# Mutating a nanobody against a Mesonia LolA family protein

Target, a LolA family protein from Mesonia: MLKKTLFLILLCGFSGFSQQQLSTAETEKLKTELRQVVNSINSLTGDFTQIKSVEFMEDDVESSGKFFYQEPKQIKWKYEQPLAYSIRFLEDKILLSQQGNTQEVDANSNALLKQLSEFLSESITGKILESDAFTITYFKHNGTYSAQLNPNEKELKEVFSRIILHFEERYLINKIELIDPNEDTTIIELNNVKLNTSLEQNTFKTP

Starting nanobody, numbered sequentially along the chain: EVQLVESGGGVVQPGGSLRLSCVASRIIIGLLDMAWYRQTPGNQRDWLATIYPEGITNYADSVKGRFTVSRDNAKNTVYLQMNSLRPEDTALYYCRDKLFGYWGQGTLVTVSS

Here is the predicted structure of the unmutated complex.
Amino acid sequence: MLKKTLFLILLCGFSGFSQQQLSTAETEKLKTELRQVVNSINSLTGDFTQIKSVEFMEDDVESSGKFFYQEPKQIKWKYEQPLAYSIRFLEDKILLSQQGNTQEVDANSNALLKQLSEFLSESITGKILESDAFTITYFKHNGTYSAQLNPNEKELKEVFSRIILHFEERYLINKIELIDPNEDTTIIELNNVKLNTSLEQNTFKTP
Amino acid sequence: EVQLVESGGGVVQPGGSLRLSCVASRIIIGLLDMAWYRQTPGNQRDWLATIYPEGITNYADSVKGRFTVSRDNAKNTVYLQMNSLRPEDTALYYCRDKLFGYWGQGTLVTVSS
Repeated sequence: MLKKTLFLILLCGFSGFSQQQLSTAETEKLKTELRQVVNSINSLTGDFTQIKSVEFMEDDVESSGKFFYQEPKQIKWKYEQPLAYSIRFLEDKILLSQQGNTQEVDANSNALLKQLSEFLSESITGKILESDAFTITYFKHNGTYSAQLNPNEKELKEVFSRIILHFEERYLINKIELIDPNEDTTIIELNNVKLNTSLEQNTFKTP
Repeated sequence: EVQLVESGGGVVQPGGSLRLSCVASRIIIGLLDMAWYRQTPGNQRDWLATIYPEGITNYADSVKGRFTVSRDNAKNTVYLQMNSLRPEDTALYYCRDKLFGYWGQGTLVTVSS
């Protein structure tokens, strides 16, 4: 009696208040809004924080920096704390720069490197929501929306258990959760995001 | 295909040291969380250490202070320096790419007198 009553109260009271899956109609309305925003993105810039949590760690690993996106597919992920380095994803190449040295890799020489470049671009813009590689469920909580992406393919399932994208009021992504099969998590928060501002001409030509 | 190849395992006496290497191909280790695990027969793989793209490192309590993870981005290689080795460190040691989940084939470390 008490266990059943507590279980029912817990499910109804706590589960119903914390997160709610959208109905089919609500989902189609949200997807229409999201598609309009995704299609409007020519550039994004902002700040990021990144927190990695691994089983058995006493402390999480935190990093921060700035990101830059320019359509099509140009990304600069500039880490500033605790160490300075940058990663640039530029059409057919990936540039890792640290302490004045740059390592360049042909992104098309390896399918996984090409997927990484596309994954990052698609995740920060929201284009990943149009991908057939995932089964996507939409949720709402306290006036904001989220999408849970479950991979469909064996190779992706070996890397991700799920991905959770969170949307702010403009329907831009402000938080990305990456959960691996061992339940280790990476949480990326995007802050001060500027949509479609002009980028300096050398933004992607420099570390 | 992505490949991770561990080397540097061998037989060592208690209190000794070994340095393991994990050479990666077709993936840039500087973009990835790279980790070391070990496994004894009949048990799950135990996480030991992780090195992040930022250069930050983290260790399991059982190896903290004895093991050091590092990398050389120019050689696309991750290292595990193991000092003050004990018989209980005897295991098959693996490196792992944490984003795509690839594993190496492992290198055996035996600590015995």

All structures and mutation effects described here are computed predictions, not measurements.

## Mutant 1

What does Tyr52Leu+Leu99Gly, in the binder's CDR2 and CDR3, do to the starting design?

Prediction: The pair greatly stabilizes the complex and becomes the running best. Tyr52 lay against target Lys52, Val54 and Val61. Leu52 keeps Val61 and reaches target Met57, while Gly99 gives up most of the contact with target Val159. Leucine may fit the nonpolar Met57 and Val61 patch better, but neither mutation is tested alone.

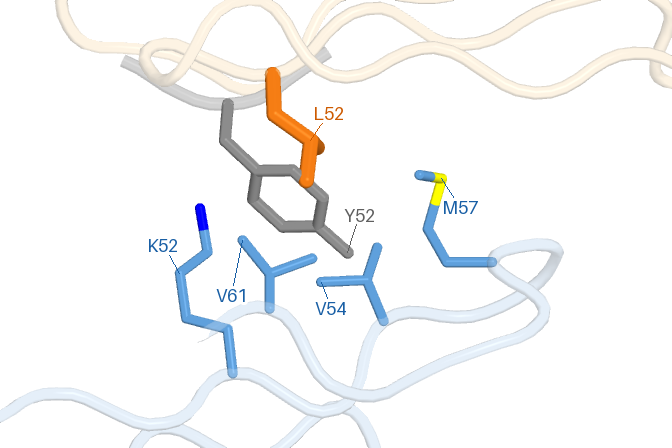
Tyr52Leu near target Lys52, Val54, Met57 and Val61, with the old side chain gray, the new one orange and target residues blue. Only one of the repeated predictions is pictured each time, with dashes for its possible hydrogen bonds; the discussion ignores those that don't recur across predictions.

## Mutant 2

How does Leu52Gly+Ile56Trp in CDR2 compare with the running best?

Prediction: It strongly destabilizes the complex. Binder Leu52 and Ile56 both rested on target Met57 and Val61, and the mutant has no reliable placement. Glycine may leave a gap, or tryptophan may crowd the patch.

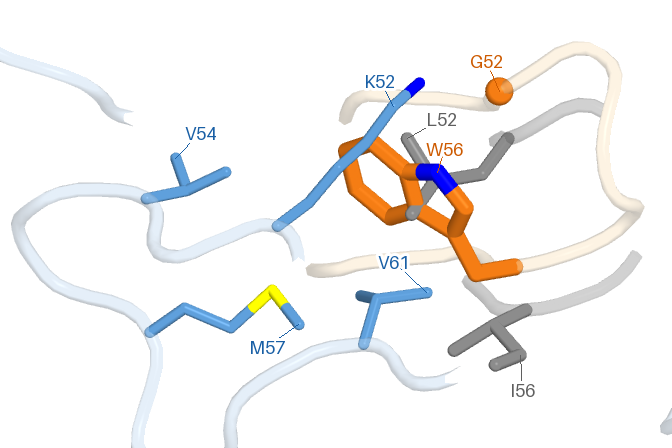
Leu52Gly+Ile56Trp beside target Lys52, Val54, Met57 and Val61.

## Mutant 3

What follows from Leu52Tyr+Glu54Asp, also in CDR2?

Prediction: The complex is greatly destabilized, and its arrangement becomes uncertain. Binder Glu54 formed a salt bridge with target Lys52 and touched Val61. Aspartate keeps the charge but may fall short, while restoring tyrosine could disturb the fit against target Met57.

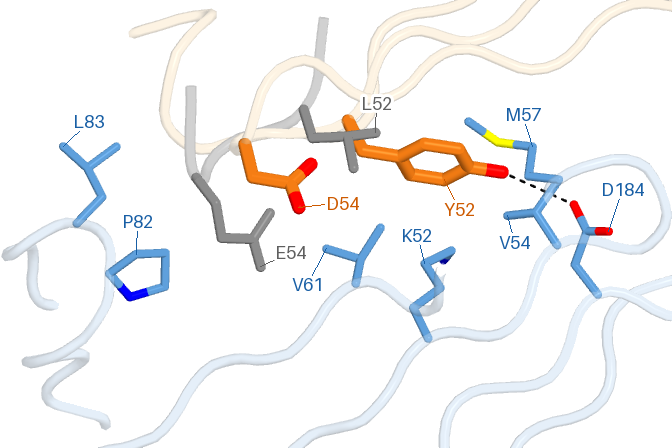
Leu52Tyr+Glu54Asp with nearby target residues including Lys52, Val54, Met57 and Val61.

## Mutant 4

What is the effect of Asp33Phe in CDR1?

Prediction: This mutation sharply destabilizes the complex. Binder Asp33 paired with target Lys52, while lying near the like charge of target Asp184. The mutant yields no dependable structure, perhaps because a large nonpolar ring fits poorly among these charges.

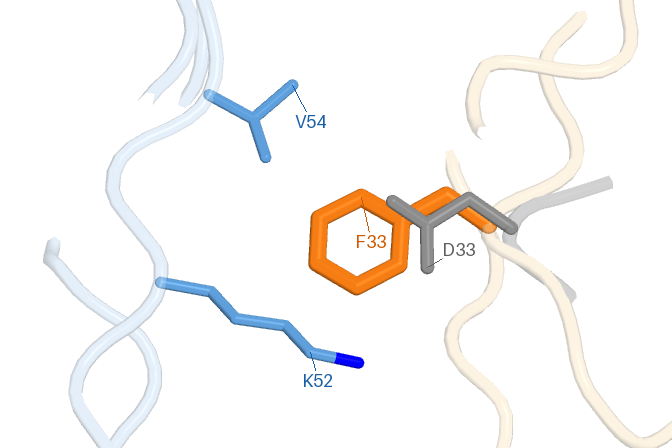
Asp33Phe next to target Lys52 and Val54.

## Mutant 5

How does Asn58His+Phe100Gln, spanning CDR2 and CDR3, fare?

Prediction: Stability is about the same, so the running best stays. Binder Asn58 hydrogen-bonded to the backbone of target Phe56 and touched Met57. His58 loses that bond but contacts Met57 and Val61. Phe100 lay on target Leu112 and Leu116, and Gln100 keeps only Leu112. The binder shifts, and new CDR1 contacts with target Tyr85, Ile94 and Leu113 may offset the losses.

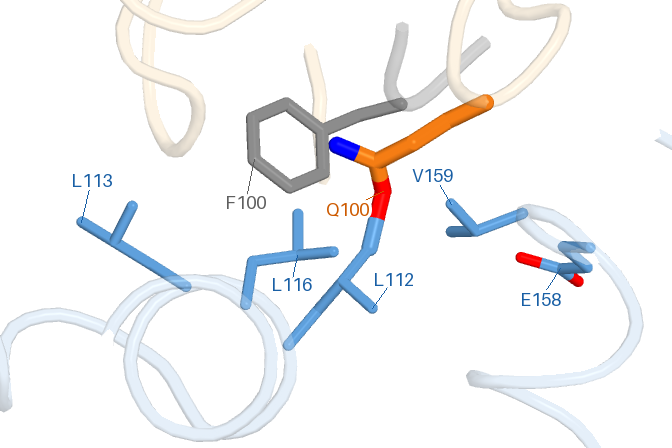
Phe100Gln among target Leu112, Leu113, Leu116, Glu158 and Val159.

## Mutant 6

What happens with Ile28Met+Leu52Gly, in CDR1 and CDR2?

Prediction: A large destabilization results, with no trustworthy binding geometry. Binder Ile28 had sat against target Leu96, Gln103 and Val105. As in mutant 2, glycine removes the side chain that covered target Met57 and Val61. That shared mutation is a plausible cause, though methionine may contribute.

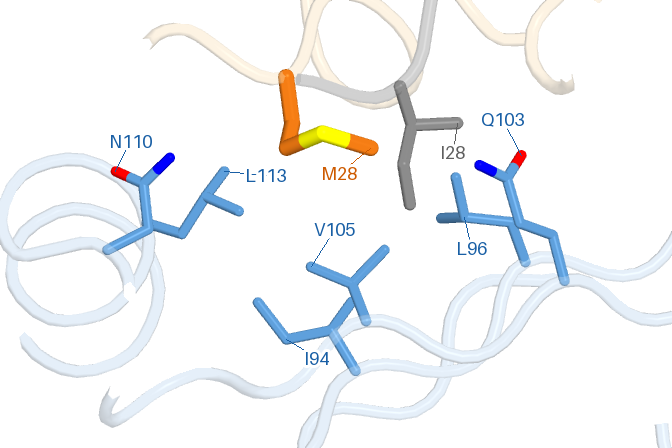
Ile28Met near target Ile94, Leu96, Gln103 and Val105.

## Mutant 7

How does the complex respond to Asn58Tyr in CDR2?

Prediction: It is destabilized. Binder Tyr58 spreads over target Val54, Phe56 and Met57, but loses asparagine's hydrogen bond to the Phe56 backbone. The salt bridge from binder Glu54 to target Lys52 also disappears. The added packing apparently cannot make up for these polar contacts.

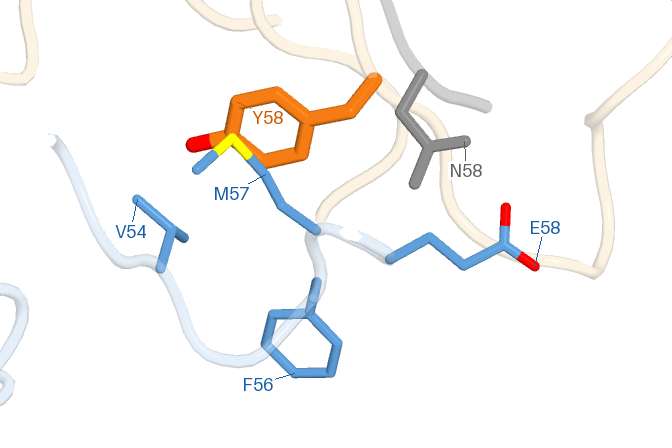
Asn58Tyr beside target Val54, Phe56, Met57 and Glu58.

## Mutant 8

What does Ile28Tyr+Phe100Asn, in CDR1 and CDR3, do?

Prediction: Together the mutations destabilize the complex. Binder Tyr28 keeps target Leu96 and Gln103 but trades Val105 for Leu113. Asn100 leaves target Leu112 and Leu116 and only grazes Glu158 and Val159. A short polar side chain probably covers those helical leucines poorly, although either mutation could be responsible.

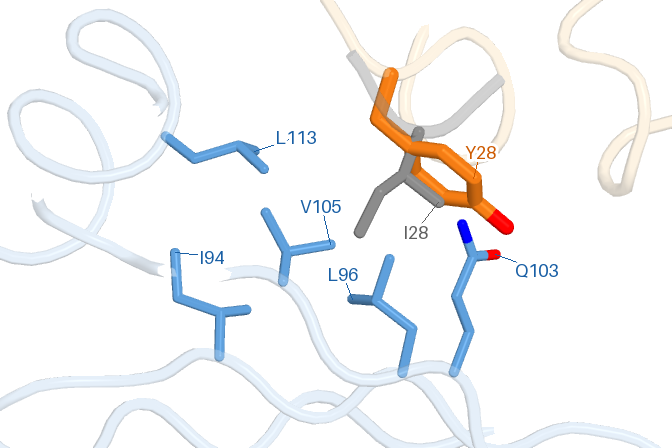
Ile28Tyr among target Ile94, Leu96, Gln103, Val105 and Leu113.

## Mutant 9

What comes of Ile56Val in CDR2?

Prediction: Valine stabilizes the complex, and this mutant becomes the running best. Binder Val56 touches target Met57 and Val61 just as isoleucine did, so the contacts do not explain the gain. A smaller branched side chain may simply fit more easily.

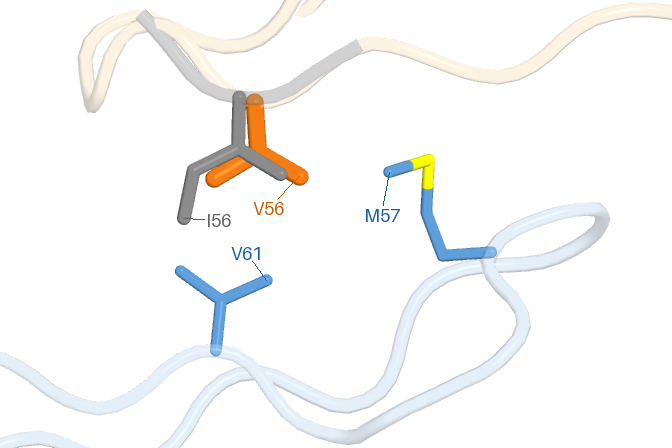
Ile56Val with target Met57 and Val61.

## Mutant 10

How does Asp33Thr in CDR1 compare?

Prediction: Stability is essentially unchanged, and the mutation is not kept. Binder Thr33 only brushes target Val54, giving up both the salt bridge to Lys52 and the repulsion from Asp184. Binder Lys98 gains a salt bridge with target Glu55. These effects may cancel, suggesting that the trouble with phenylalanine here was bulk more than lost charge.

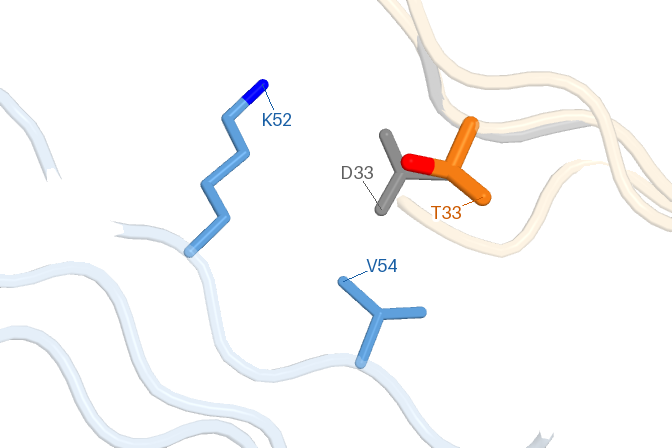
Asp33Thr near target Lys52 and Val54.

## Mutant 11

What does the CDR2 mutation Asn58His do alone?

Prediction: It greatly destabilizes the complex, leaving the binder's position uncertain. Losing asparagine's hydrogen bond to the target Phe56 backbone may matter. Histidine was tolerated in mutant 5, but that design also had Gln100 and Ile56 and sat differently, so its effect seems to depend on context.

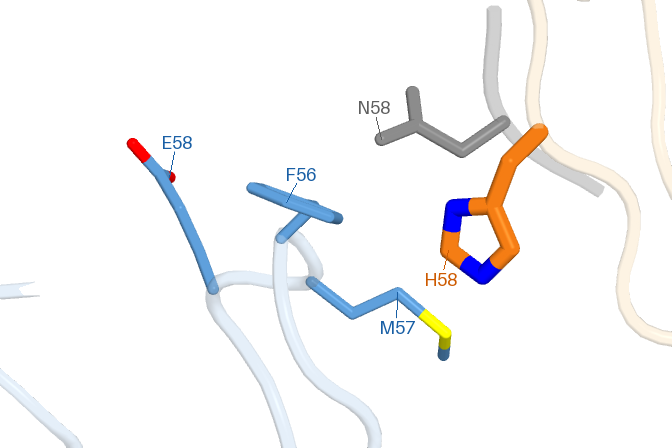
Asn58His beside target Phe56, Met57 and Glu58.

## Mutant 12

What is expected of Gly30Leu+Glu54Ala, in CDR1 and CDR2?

Prediction: The complex is strongly destabilized, and no convincing arrangement emerges. Binder Gly30 barely reached target Leu96, and leucine may crowd the loop there. Alanine cannot reproduce Glu54's salt bridge to target Lys52 or its hydrogen bond to Gln50. The two effects cannot be separated.

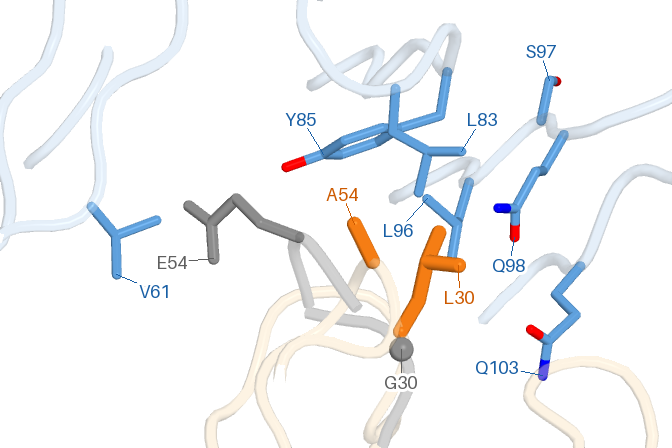
Gly30Leu+Glu54Ala laid onto the earlier design's pose, near target Val61, Leu83, Tyr85, Leu96 and Gln103.

## Mutant 13

How does Pro53Tyr+Arg96Tyr, in CDR2 and CDR3, turn out?

Prediction: This combination destabilizes the complex. Binder Pro53 made little contact, whereas Tyr53 hydrogen-bonds to target Tyr79 and lies against Ile87. Binder residue 96 only skims target Asn182 either way. The nanobody shifts, pulling its Thr50 and Leu52 off target Met57, which may outweigh the new contacts.

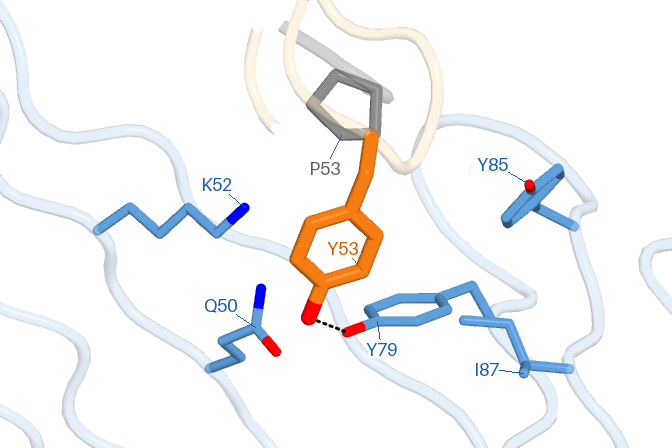
Pro53Tyr among target Gln50, Lys52, Tyr79, Tyr85 and Ile87.

## Mutant 14

What does Asn58Tyr do now that the binder carries Val56?

Prediction: It again destabilizes the complex. The ring contacts target Val54, Phe56 and Met57 at the cost of the backbone hydrogen bond. This time the binder moves, and its Thr50 and Leu52 lose target Met57. Both backgrounds suggest that asparagine suits this site better.

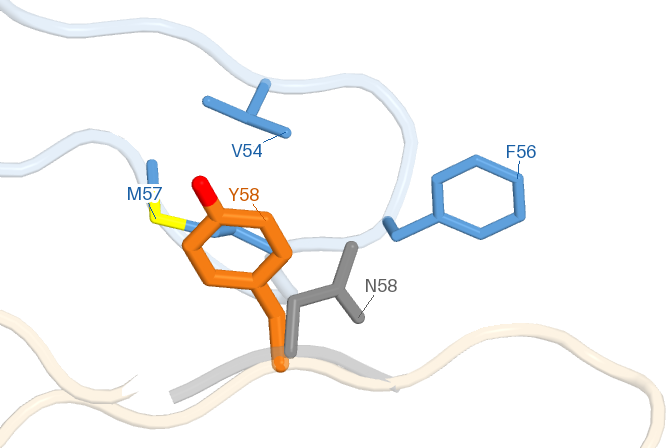
Asn58Tyr near target Val54, Phe56 and Met57, with the old binder laid onto the new pose.

## Mutant 15

What is the result of Ile28Leu+Pro53Val, in CDR1 and CDR2?

Prediction: The complex is stabilized, making this the running best. Binder residue 28 moves from target Leu96 and Val105 to the strand formed by Gln103, Glu104 and Val105. Val53 rests on target Tyr85, which proline hardly touched. Better nonpolar packing may outweigh losses such as the salt bridge from binder Lys64 to target Glu58, but neither mutation can be credited alone.

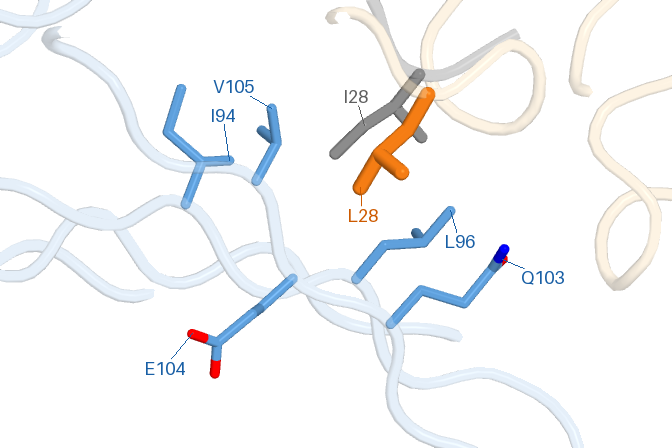
Ile28Leu beside target Ile94, Leu96, Gln103, Glu104 and Val105.

## Mutant 16

How does Glu54Ser in CDR2 affect the complex?

Prediction: Serine destabilizes it, so the running best stays. Binder Glu54 formed a salt bridge with target Lys52, hydrogen-bonded to Ser63 and touched Val61. Ser54 barely reaches target Val61 and Leu83. This single mutation suggests that glutamate's length and charge are useful, consistent with mutants 3 and 12.

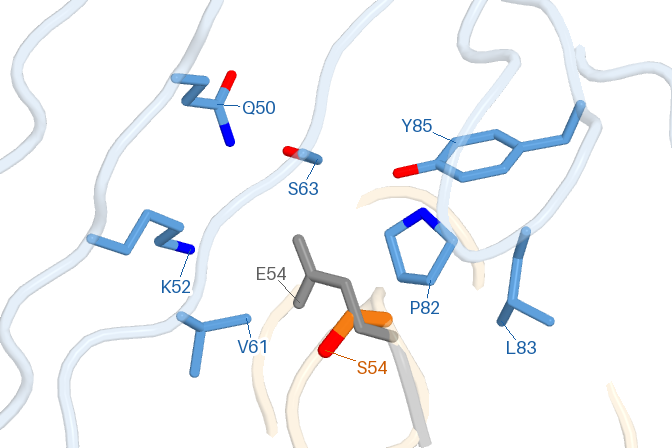
Glu54Ser with nearby target residues including Gln50, Lys52, Val61 and Ser63.

## The final design

The best design overall is mutant 15, carrying Ile28Leu+Tyr52Leu+Pro53Val+Ile56Val+Leu99Gly. These mutations are predicted to stabilize the complex greatly relative to the start, and the interface is modelled with confidence.

Final sequence: EVQLVESGGGVVQPGGSLRLSCVASRILIGLLDMAWYRQTPGNQRDWLATILVEGVTNYADSVKGRFTVSRDNAKNTVYLQMNSLRPEDTALYYCRDKGFGYWGQGTLVTVSS

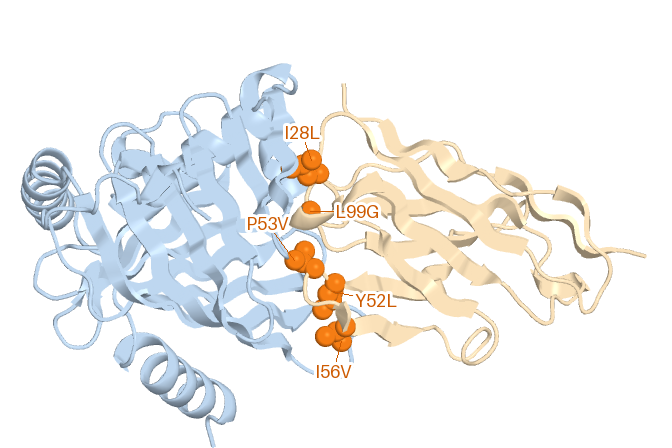
The whole final complex, with the target pale blue, the binder pale orange and side chains that differ from the start as orange spheres.

## What this target wants from a binder

The predictions favor modest aliphatic side chains on the target's nonpolar patches: binder Leu52 and Val56 around target Met57, Val53 on Tyr85, and Leu28 along Gln103 to Val105. Of these, only Val56 was introduced alone. Binder Phe100 covers target Leu112, Leu113 and Leu116, though glutamine was tolerated in one combination.

Among polar contacts, they favor binder Glu54, which reaches target Lys52 and Ser63, and Asn58, which bonds to the target Phe56 backbone. Binder position 33 accepts a small side chain, either aspartate or threonine. Binder Trp47 on target Phe56 and Lys98 paired with target Asp184 also contribute contacts, but are untested.

The predictions argue against shortening binder Glu54, or placing phenylalanine at 33 or tyrosine at 58. Histidine at 58 is risky. Glycine at 52 and large aromatics at 28, 53 or 56 also fare poorly, though only paired mutations support that warning.